The target is a bacterial glutamine amidotransferase domain-containing protein.

Target sequence: MNDQPIKIAILDSVPKFHWRDDNNITDGEKFVSLLEPENINAKFDIFYVSEYEFPNNIESYDGYLLTGSPVSVHDDYDWIKMLSDFIGKANNKNKPIVGVCFGHQLIAKYFGGVVGNNEKGWMIGNFPLEIEINFPWMKKKVNTTDLYHFNKERVIKLPEGAISFASSEDYPYYAYTIGDNIVCLQGHPEQPKRAMYNFLEVTKAVLSEKDIEKANSCIGSGKSNSVVWAQWIMDFFGSHFPPKN

Starting minibinder sequence: MELEDFEITDSTTTEDVVKFFREFIDENKEFEENEEVVKKEFDELFEKNKDNNPKQLFLFATALYFVISASRR

Backbone model:
């Protein structure tokens, strides 16, 4: 029996100067809390890439997860270019990669997709997602799920060869794969309802009263299947462990 | 002036945060065309959150900056 843990590097893309809400817990730490219960044989190390912290050796980790970020994939920060280059190298080594929110958009941009503004403005709340494909690694088979989201930009064109597997009427590329080693989702399984209200509180500065009411209603009445998505993330990493090459 | 230039510590006051963001807005080229509107948005945030602790105020002010920047793209 292989007793070696699955080693997952979490690449936290939130800038240092953007204080973490919810008791100063970083986004990387939120992912550890979300994922650790779903596979107790996993070990997580967090790298704060906005502070230029990257793993020294791609082969030291069995998989990589990119967090969200308040910055745009189009911003001119050197660490975004470094992160993109790192993801390219990890992909060349056939490492499993999960991208969430900012990570979902960055990976799409890196591989030739297009990230642009959502034509209806900020997308805040929760809505049912149709699960168009249940891949073999997805141990829990469902037809629909929900996730919290808040984003102004989205993937408007997938990279060549990418496969969309979760969508809604308003967002056709909510989750996608590239090859067998990349999985990305726009939503936030790691964010609680309280975080959604905190984001809305600040975003009110740029929303109409109608949009504020709609967002409050969506957050208040919505559900998030964060555990299902956490299980799928760990199923995905587990399906690549132990490494084949 | 960059956001990372501000070091928040246990001795930082809300007045320190307000002063920093006012200087940051004044120096930020992104807001030159709309500086008065942006200043008004930040002043409203500062007033609403004047009694919050400085870390919480800094969080909200930083988040407001990113929201405004995203909305102007």
């Amino acid at each position: 029996m292989n007793d070696q843990p699955i080693k997952i590097a979490i690449l936290d893309s939130v800038p240092k100067f953007h204080w973490r809400d919810d008791n100063n817990i970083t986004d990387g730490e939120k992912f550890v809390s979300l994922l650790e219960p779903e596979n107790i044989n996993a070990k997580f190390d967090i790298f704060y890439v906005s502070e230029y912290e990257f793993p020294n050796n791609i082969e030291s980790y069995d998989g990589y997860l990119l967090t969200g970020s308040p910055v745009s994939v189009h911003d001119d920060y050197d660490w975004i270019k470094m992160l993109s280059d790192f993801i390219g190298k990890a992909n060349n080594k056939n490492k499993p990669i999960v991208g969430v929110c900012f990570g979902h958009q960055l990976i799409a941009k890196y591989f030739g997709g297009v990230v642009g503004n959502n034509e209806k403005g900020w997308m805040i709340g929760n809505f049912p997602l149709e699960i168009e494909i249940n891949f073999p690694w997805m141990k829990k088979k469902v037809n629909t799920t929900d996730l919290y989201h808040f984003n102004k930009e989205r993937v408007i064109k997938l990279p060549e060869g990418a496969i969309s597997f979760a969508s809604s009427e308003d967002y056709p590329y909510y989750a996608y794969t590239i090859g067998d080693n990349i999985v990305c989702l726009q939503g936030h399984p790691e964010q609680p309802k309280r975080a959604m209200y905190n984001f809305l509180e600040v975003t009110k500065a740029v929303l109409s009263e109608k949009d504020i009411e709609k967002a409050n209603s969506c957050i208040g009445s919505g559900k998030s299947n964060s555990v299902v998505w956490a299980q799928w993330i760990m199923d995905f990493f587990g399906s690549h462990f132990p490494p084949k090459n | 002036m960059e956001l990372e230039d501000f070091e928040i510590t246990d001795s930082t006051t809300t007045e320190d945060v307000v002063k920093f963001f006012r200087e940051f807005i004044d120096e930020n080229k992104e807001f030159e065309e709309n500086e008065e509107v942006v200043k008004k948005e930040f002043d409203e945030l500062f007033e609403k959150n004047k009694d919050n602790n400085p870390k919480q105020l800094f969080l909200f002010a930083t988040a407001l900056y990113f929201v405004i920047s995203a909305s102007r793209r």

All structures and effects on binding here are a model's predictions, presumably reasonable guesses, and none has been measured.

The first variant is T62R. In the binder's third helix, T62 rests against the target's loop residues F17 and H18. The swap is predicted to be deleterious. The model finds no convincing placement for the binder, perhaps because arginine is too long for this site.

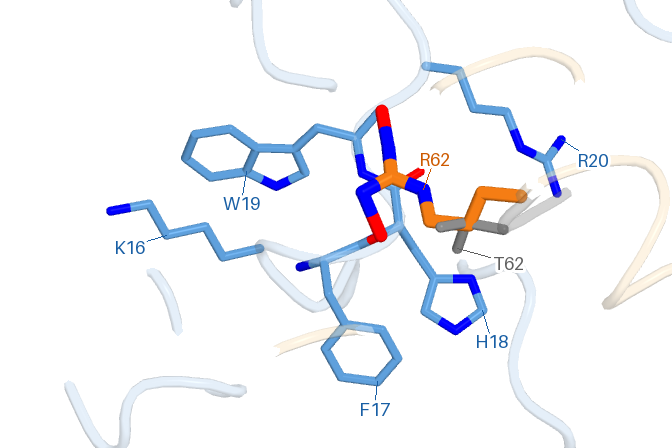
T62R near target F17, H18 and W19, with the old side chain gray, the new one orange and target residues blue. These views use one predicted model apiece and draw its polar contacts as dashes; some don't hold up in repeat predictions, and the text doesn't count them.

E41Q/K48R changes the second helix, where E41 grazes target A205 and K48 forms a salt bridge with target E201. This variant is a far better predicted binder and becomes the running best. Q41 lies against A205 and hydrogen-bonds to its backbone. R48 keeps the salt bridge, adds a hydrogen bond to the E201 backbone, and leans on target K204 despite their like charges. Binder N49 and F60 also gain contacts. Amide and guanidinium groups both donate hydrogen bonds, which probably suits the backbone carbonyls of this target helix, though neither swap can be credited alone.

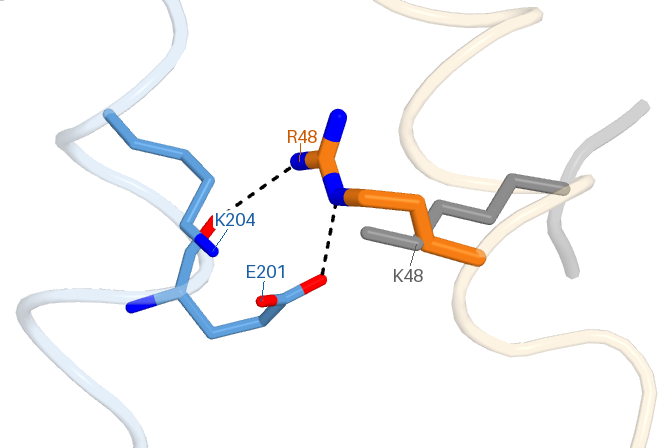
K48R beside target E201 and K204.

In K55R/A61G/F66L, the first two positions have no lasting target contact, while F66 sits among target F17, H18, P70 and V71. The combination is expected to hurt badly. No reliable complex emerges. Leucine may underfill the ring's site, and glycine may loosen the helix.

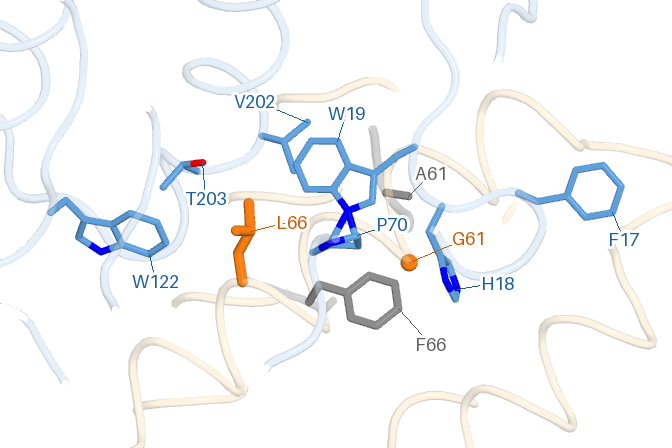
F66L and A61G, with target residues including F17, H18 and P70.

S71E lengthens a residue at the end of the third helix that only brushes target W122, K152 and V206. It is predicted to be beneficial and is carried forward. E71 hydrogen-bonds to W122 and packs against V206, while binder T62 gains a hydrogen bond to target H18. Glutamate plausibly offers both an acceptor for the indole NH and a carbon stem for the valine.

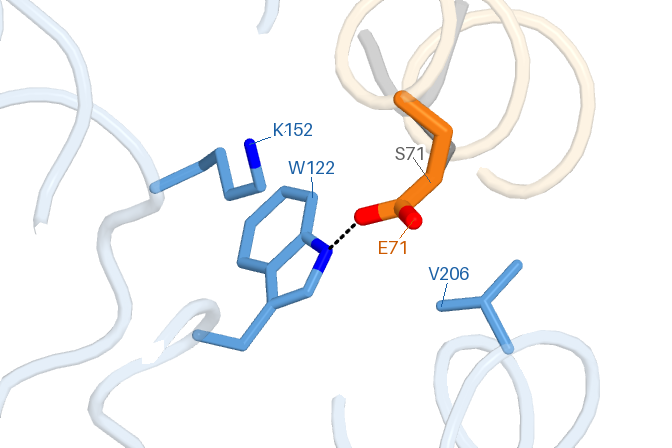
S71E with target W122, K152 and V206.

K55R/Q56L/R72M alters peripheral residues: K55 skims target R20, D21 and D22, Q56 skims target N198, and R72 has no stable partner there. The result is a much poorer predicted binder. Its position on the target is uncertain, which the loss of such light contacts does not explain.

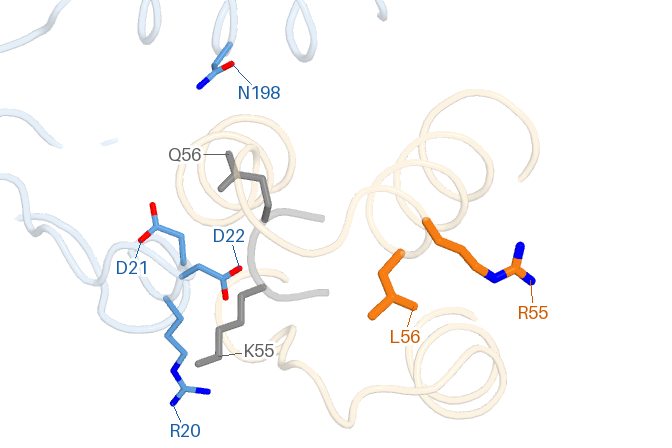
K55R and Q56L laid onto the earlier design's pose, near target R20, D21, D22 and N198.

Next comes F60I/R73M. F60 covers target N198, E201 and V202. R73, the binder's C-terminal residue, touches target S72, forms a salt bridge with D75 and makes a backbone hydrogen bond with N117. The pair is predicted to be highly damaging. I60 hardly reaches V202, and M73 loses its hold on the target. Methionine cannot replace the charge, and isoleucine may have the wrong shape, so either could be responsible.

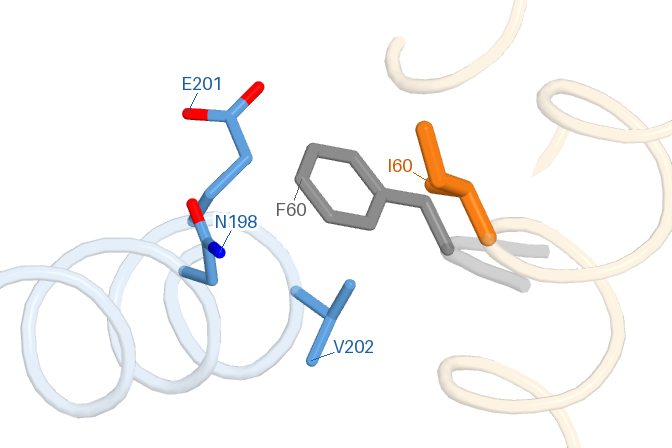
F60I facing target N198, E201 and V202.

N49E replaces a second-helix amide that lies against target E201 and hydrogen-bonds to it. The swap is expected to hurt a great deal. E49 makes no lasting contact, and binder F60 also lets go of E201. The likely cause is that a hydrogen-bond donor has become a negative charge facing another.

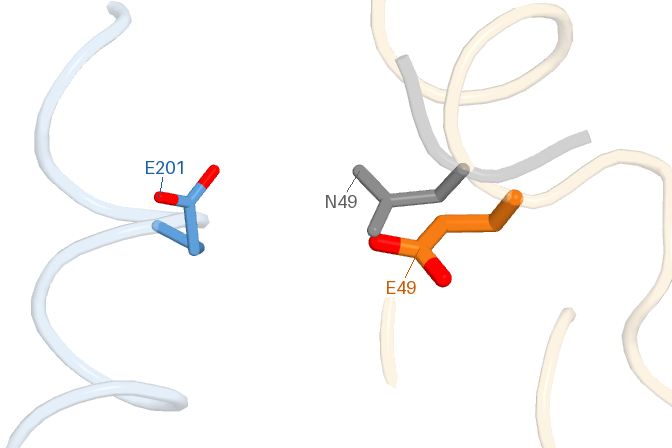
N49E and target E201.

A70Q/E71N changes both A70, which packs against target W122, and E71, which bonds to that tryptophan and touches V206. It is predicted to be strongly deleterious. The binder adopts a different pose, with Q70 taking over the W122 and V206 contacts and N71 left unengaged. Extra bulk at 70 or shorter reach at 71 may force the rearrangement.

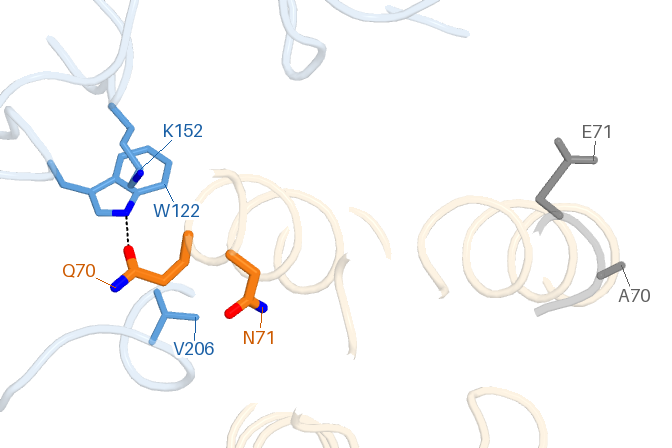
A70Q and E71N near target W122, K152 and V206, with the old binder laid onto the new pose.

In R48A/V67P, the outgoing arginine engages target E201 and K204, and the valine nestles among target W122, T203 and V206. This is a far poorer predicted binder. The model cannot settle on a complex. Alanine gives up the salt bridge and proline probably disrupts the third helix, but their effects cannot be separated.

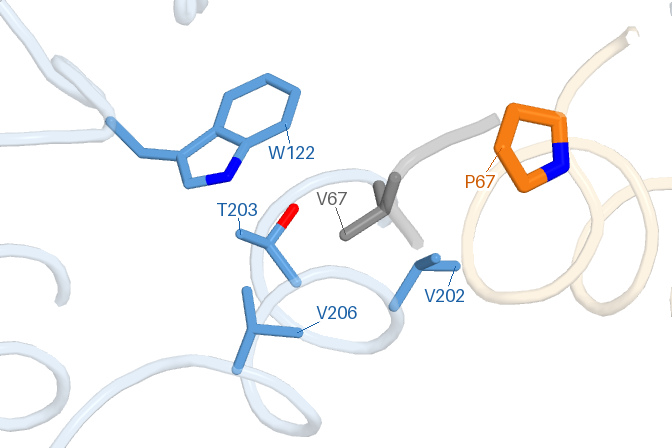
V67P laid onto the earlier design's pose, among target W122, V202, T203 and V206.

K55R/F60L/A63T returns to K55, at the fringe of target R20 to D22, and F60, over N198, E201 and V202. It also enlarges A63, which touches V202. The set is predicted to be advantageous and becomes the running best. R55 only grazes D21 and N24, L60 retains N198 and V202, and T63 reaches F199 as well as V202. Binder V67 now meets V202 too. A smaller residue at 60 and a larger one at 63 may fit this hydrophobic patch more snugly, although no variant isolates either.

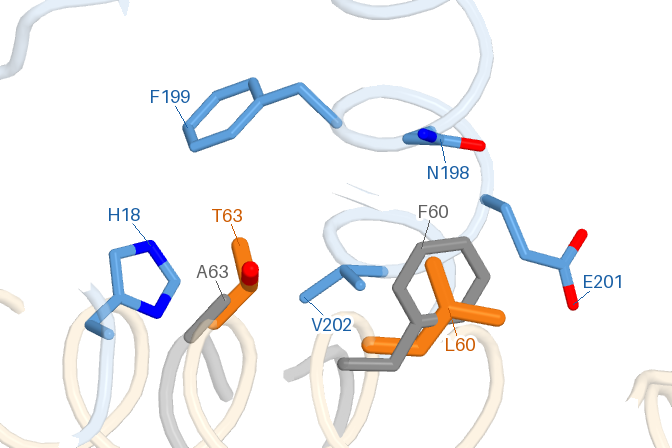
F60L and A63T, with target residues including N198, F199 and V202.

N53S/L59Y pairs a swap at a binder loop residue that has no steady target contact with one at L59, which rests on target D21 and D22. It is predicted to be neutral and is not kept. S53 stays unengaged, Y59 lies against H18 and D21, and binder R55 hydrogen-bonds to target N24. This polar edge seems roomy enough for a ring.

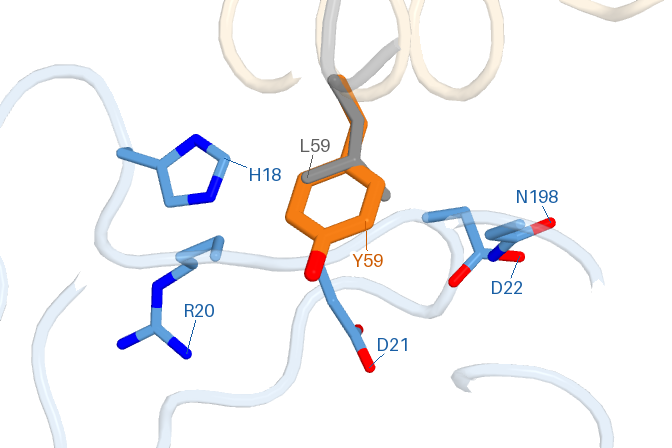
L59Y near target H18, R20, D21 and D22.

I25V trims a first-helix residue that does not engage the target. The swap is predicted to be tolerated, with no real gain, so the running best stands. V25 is also outside the interface, which probably explains the result. The hydrogen bond from R55 to target N24 appears again, evidently counting for little.

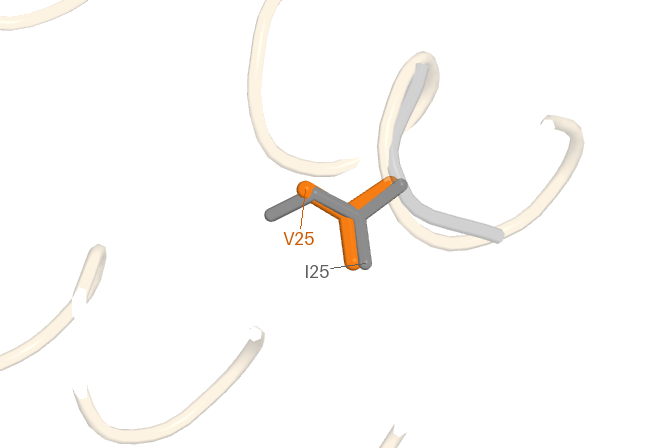
I25V, with no target residue close enough to draw.

Q56L/L59Y changes two neighbors that now both touch target D22, with L59 also on D21. The pair is expected to be very damaging. The binder shifts: L56 loses contact, and Y59 hydrogen-bonds to target N198 and packs against V202. Binder Q41 loses its bond to A205, so the new contacts may come at the expense of more useful ones.

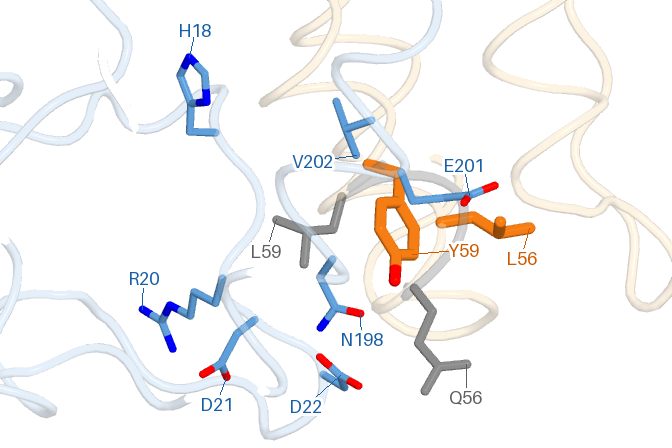
Q56L and L59Y, with target residues including D22, N198 and V202.

N53S/Q56L/L59Y makes the same two swaps beside target D21 and D22, together with one at the noncontacting N53. This variant is predicted to be neutral and is set aside. L56 stays on D22, and Y59 lies along H18, R20 and D21. Only S53 distinguishes it from the preceding variant, and that residue has no steady target contact, so the contacts leave its effect unexplained. Leucine at 56 and tyrosine at 59 appear to depend on context.

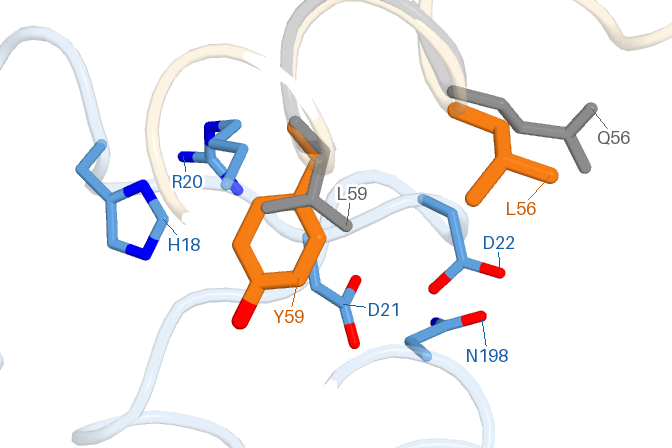
Q56L and L59Y near target H18, R20, D21 and D22.

L45F enlarges a second-helix leucine that packs against target V202. It is predicted to be severely deleterious. F45 has no steady target contact, binder R48 leaves K204, and binder T62 loses its bond to H18. The ring probably cannot fit where leucine does.

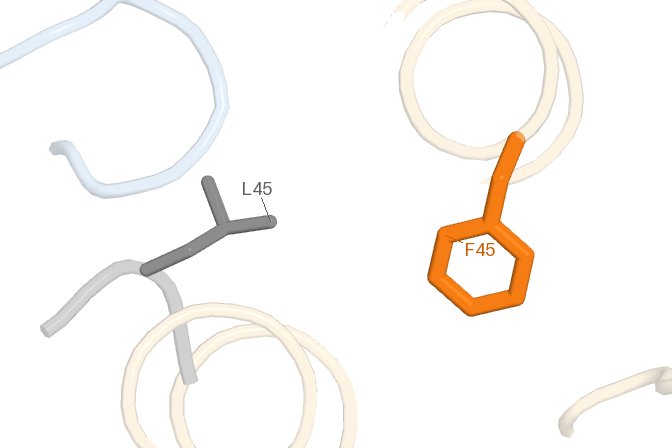
L45F, with the old binder laid onto the new pose and no target residue close enough to draw.

E4L alters the binder's N-terminal loop, where E4 lies against target F17. The variant is a much poorer predicted binder. No dependable pose is found. Leucine might seem a natural partner for phenylalanine, and the contacts do not explain this result.

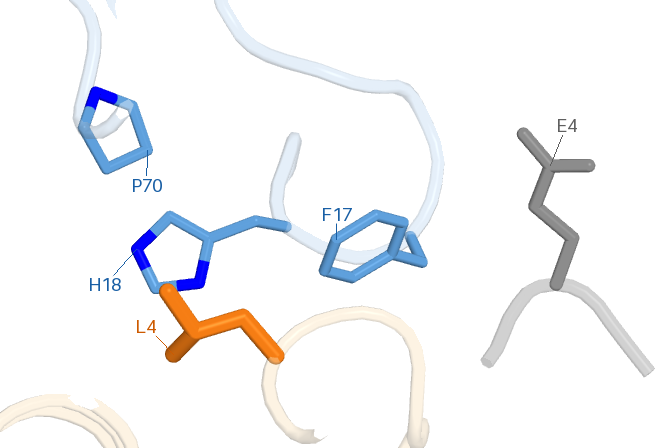
E4L laid onto the earlier design's pose, near target F17, H18 and P70.

The overall best design carries E41Q/K48R/K55R/F60L/A63T/S71E. It is a far better predicted binder than the start, and its interface is modelled with confidence.

Final sequence: MELEDFEITDSTTTEDVVKFFREFIDENKEFEENEEVVKKQFDELFERNKDNNPRQLFLLATTLYFVISAERR

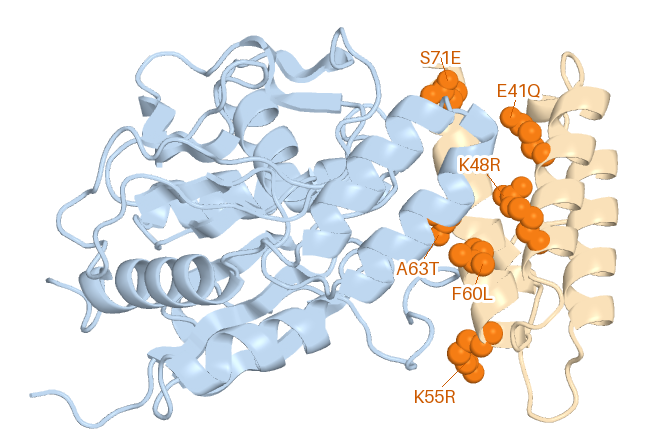
The whole final complex, with the target pale blue, the binder pale orange and side chains that differ from the start as orange spheres.

The predictions favor a binder that surrounds target V202 and nearby F199 with modestly sized side chains: L45, L60, T63, L64 and V67. Along the same target helix they favor hydrogen-bond donors, with Q41 for the A205 backbone and N49 and positively charged R48 for E201. Target W122 is best served by a small residue at binder position 70 and a long acceptor, glutamate, at 71. The favored design also keeps R73 paired with target D75, and holds the F17 and H18 loop with aromatic F66, compact T62 and the N-terminal L3 and E4.

The single swaps predicted to hurt are arginine at 62, phenylalanine at 45, glutamate at 49 and leucine at 4. Glycine or proline in the third helix, and removing the side chains of R48, F66 or R73, also look risky, though these are seen only in combinations. Position 59 can accept a ring in some contexts, but with no predicted gain.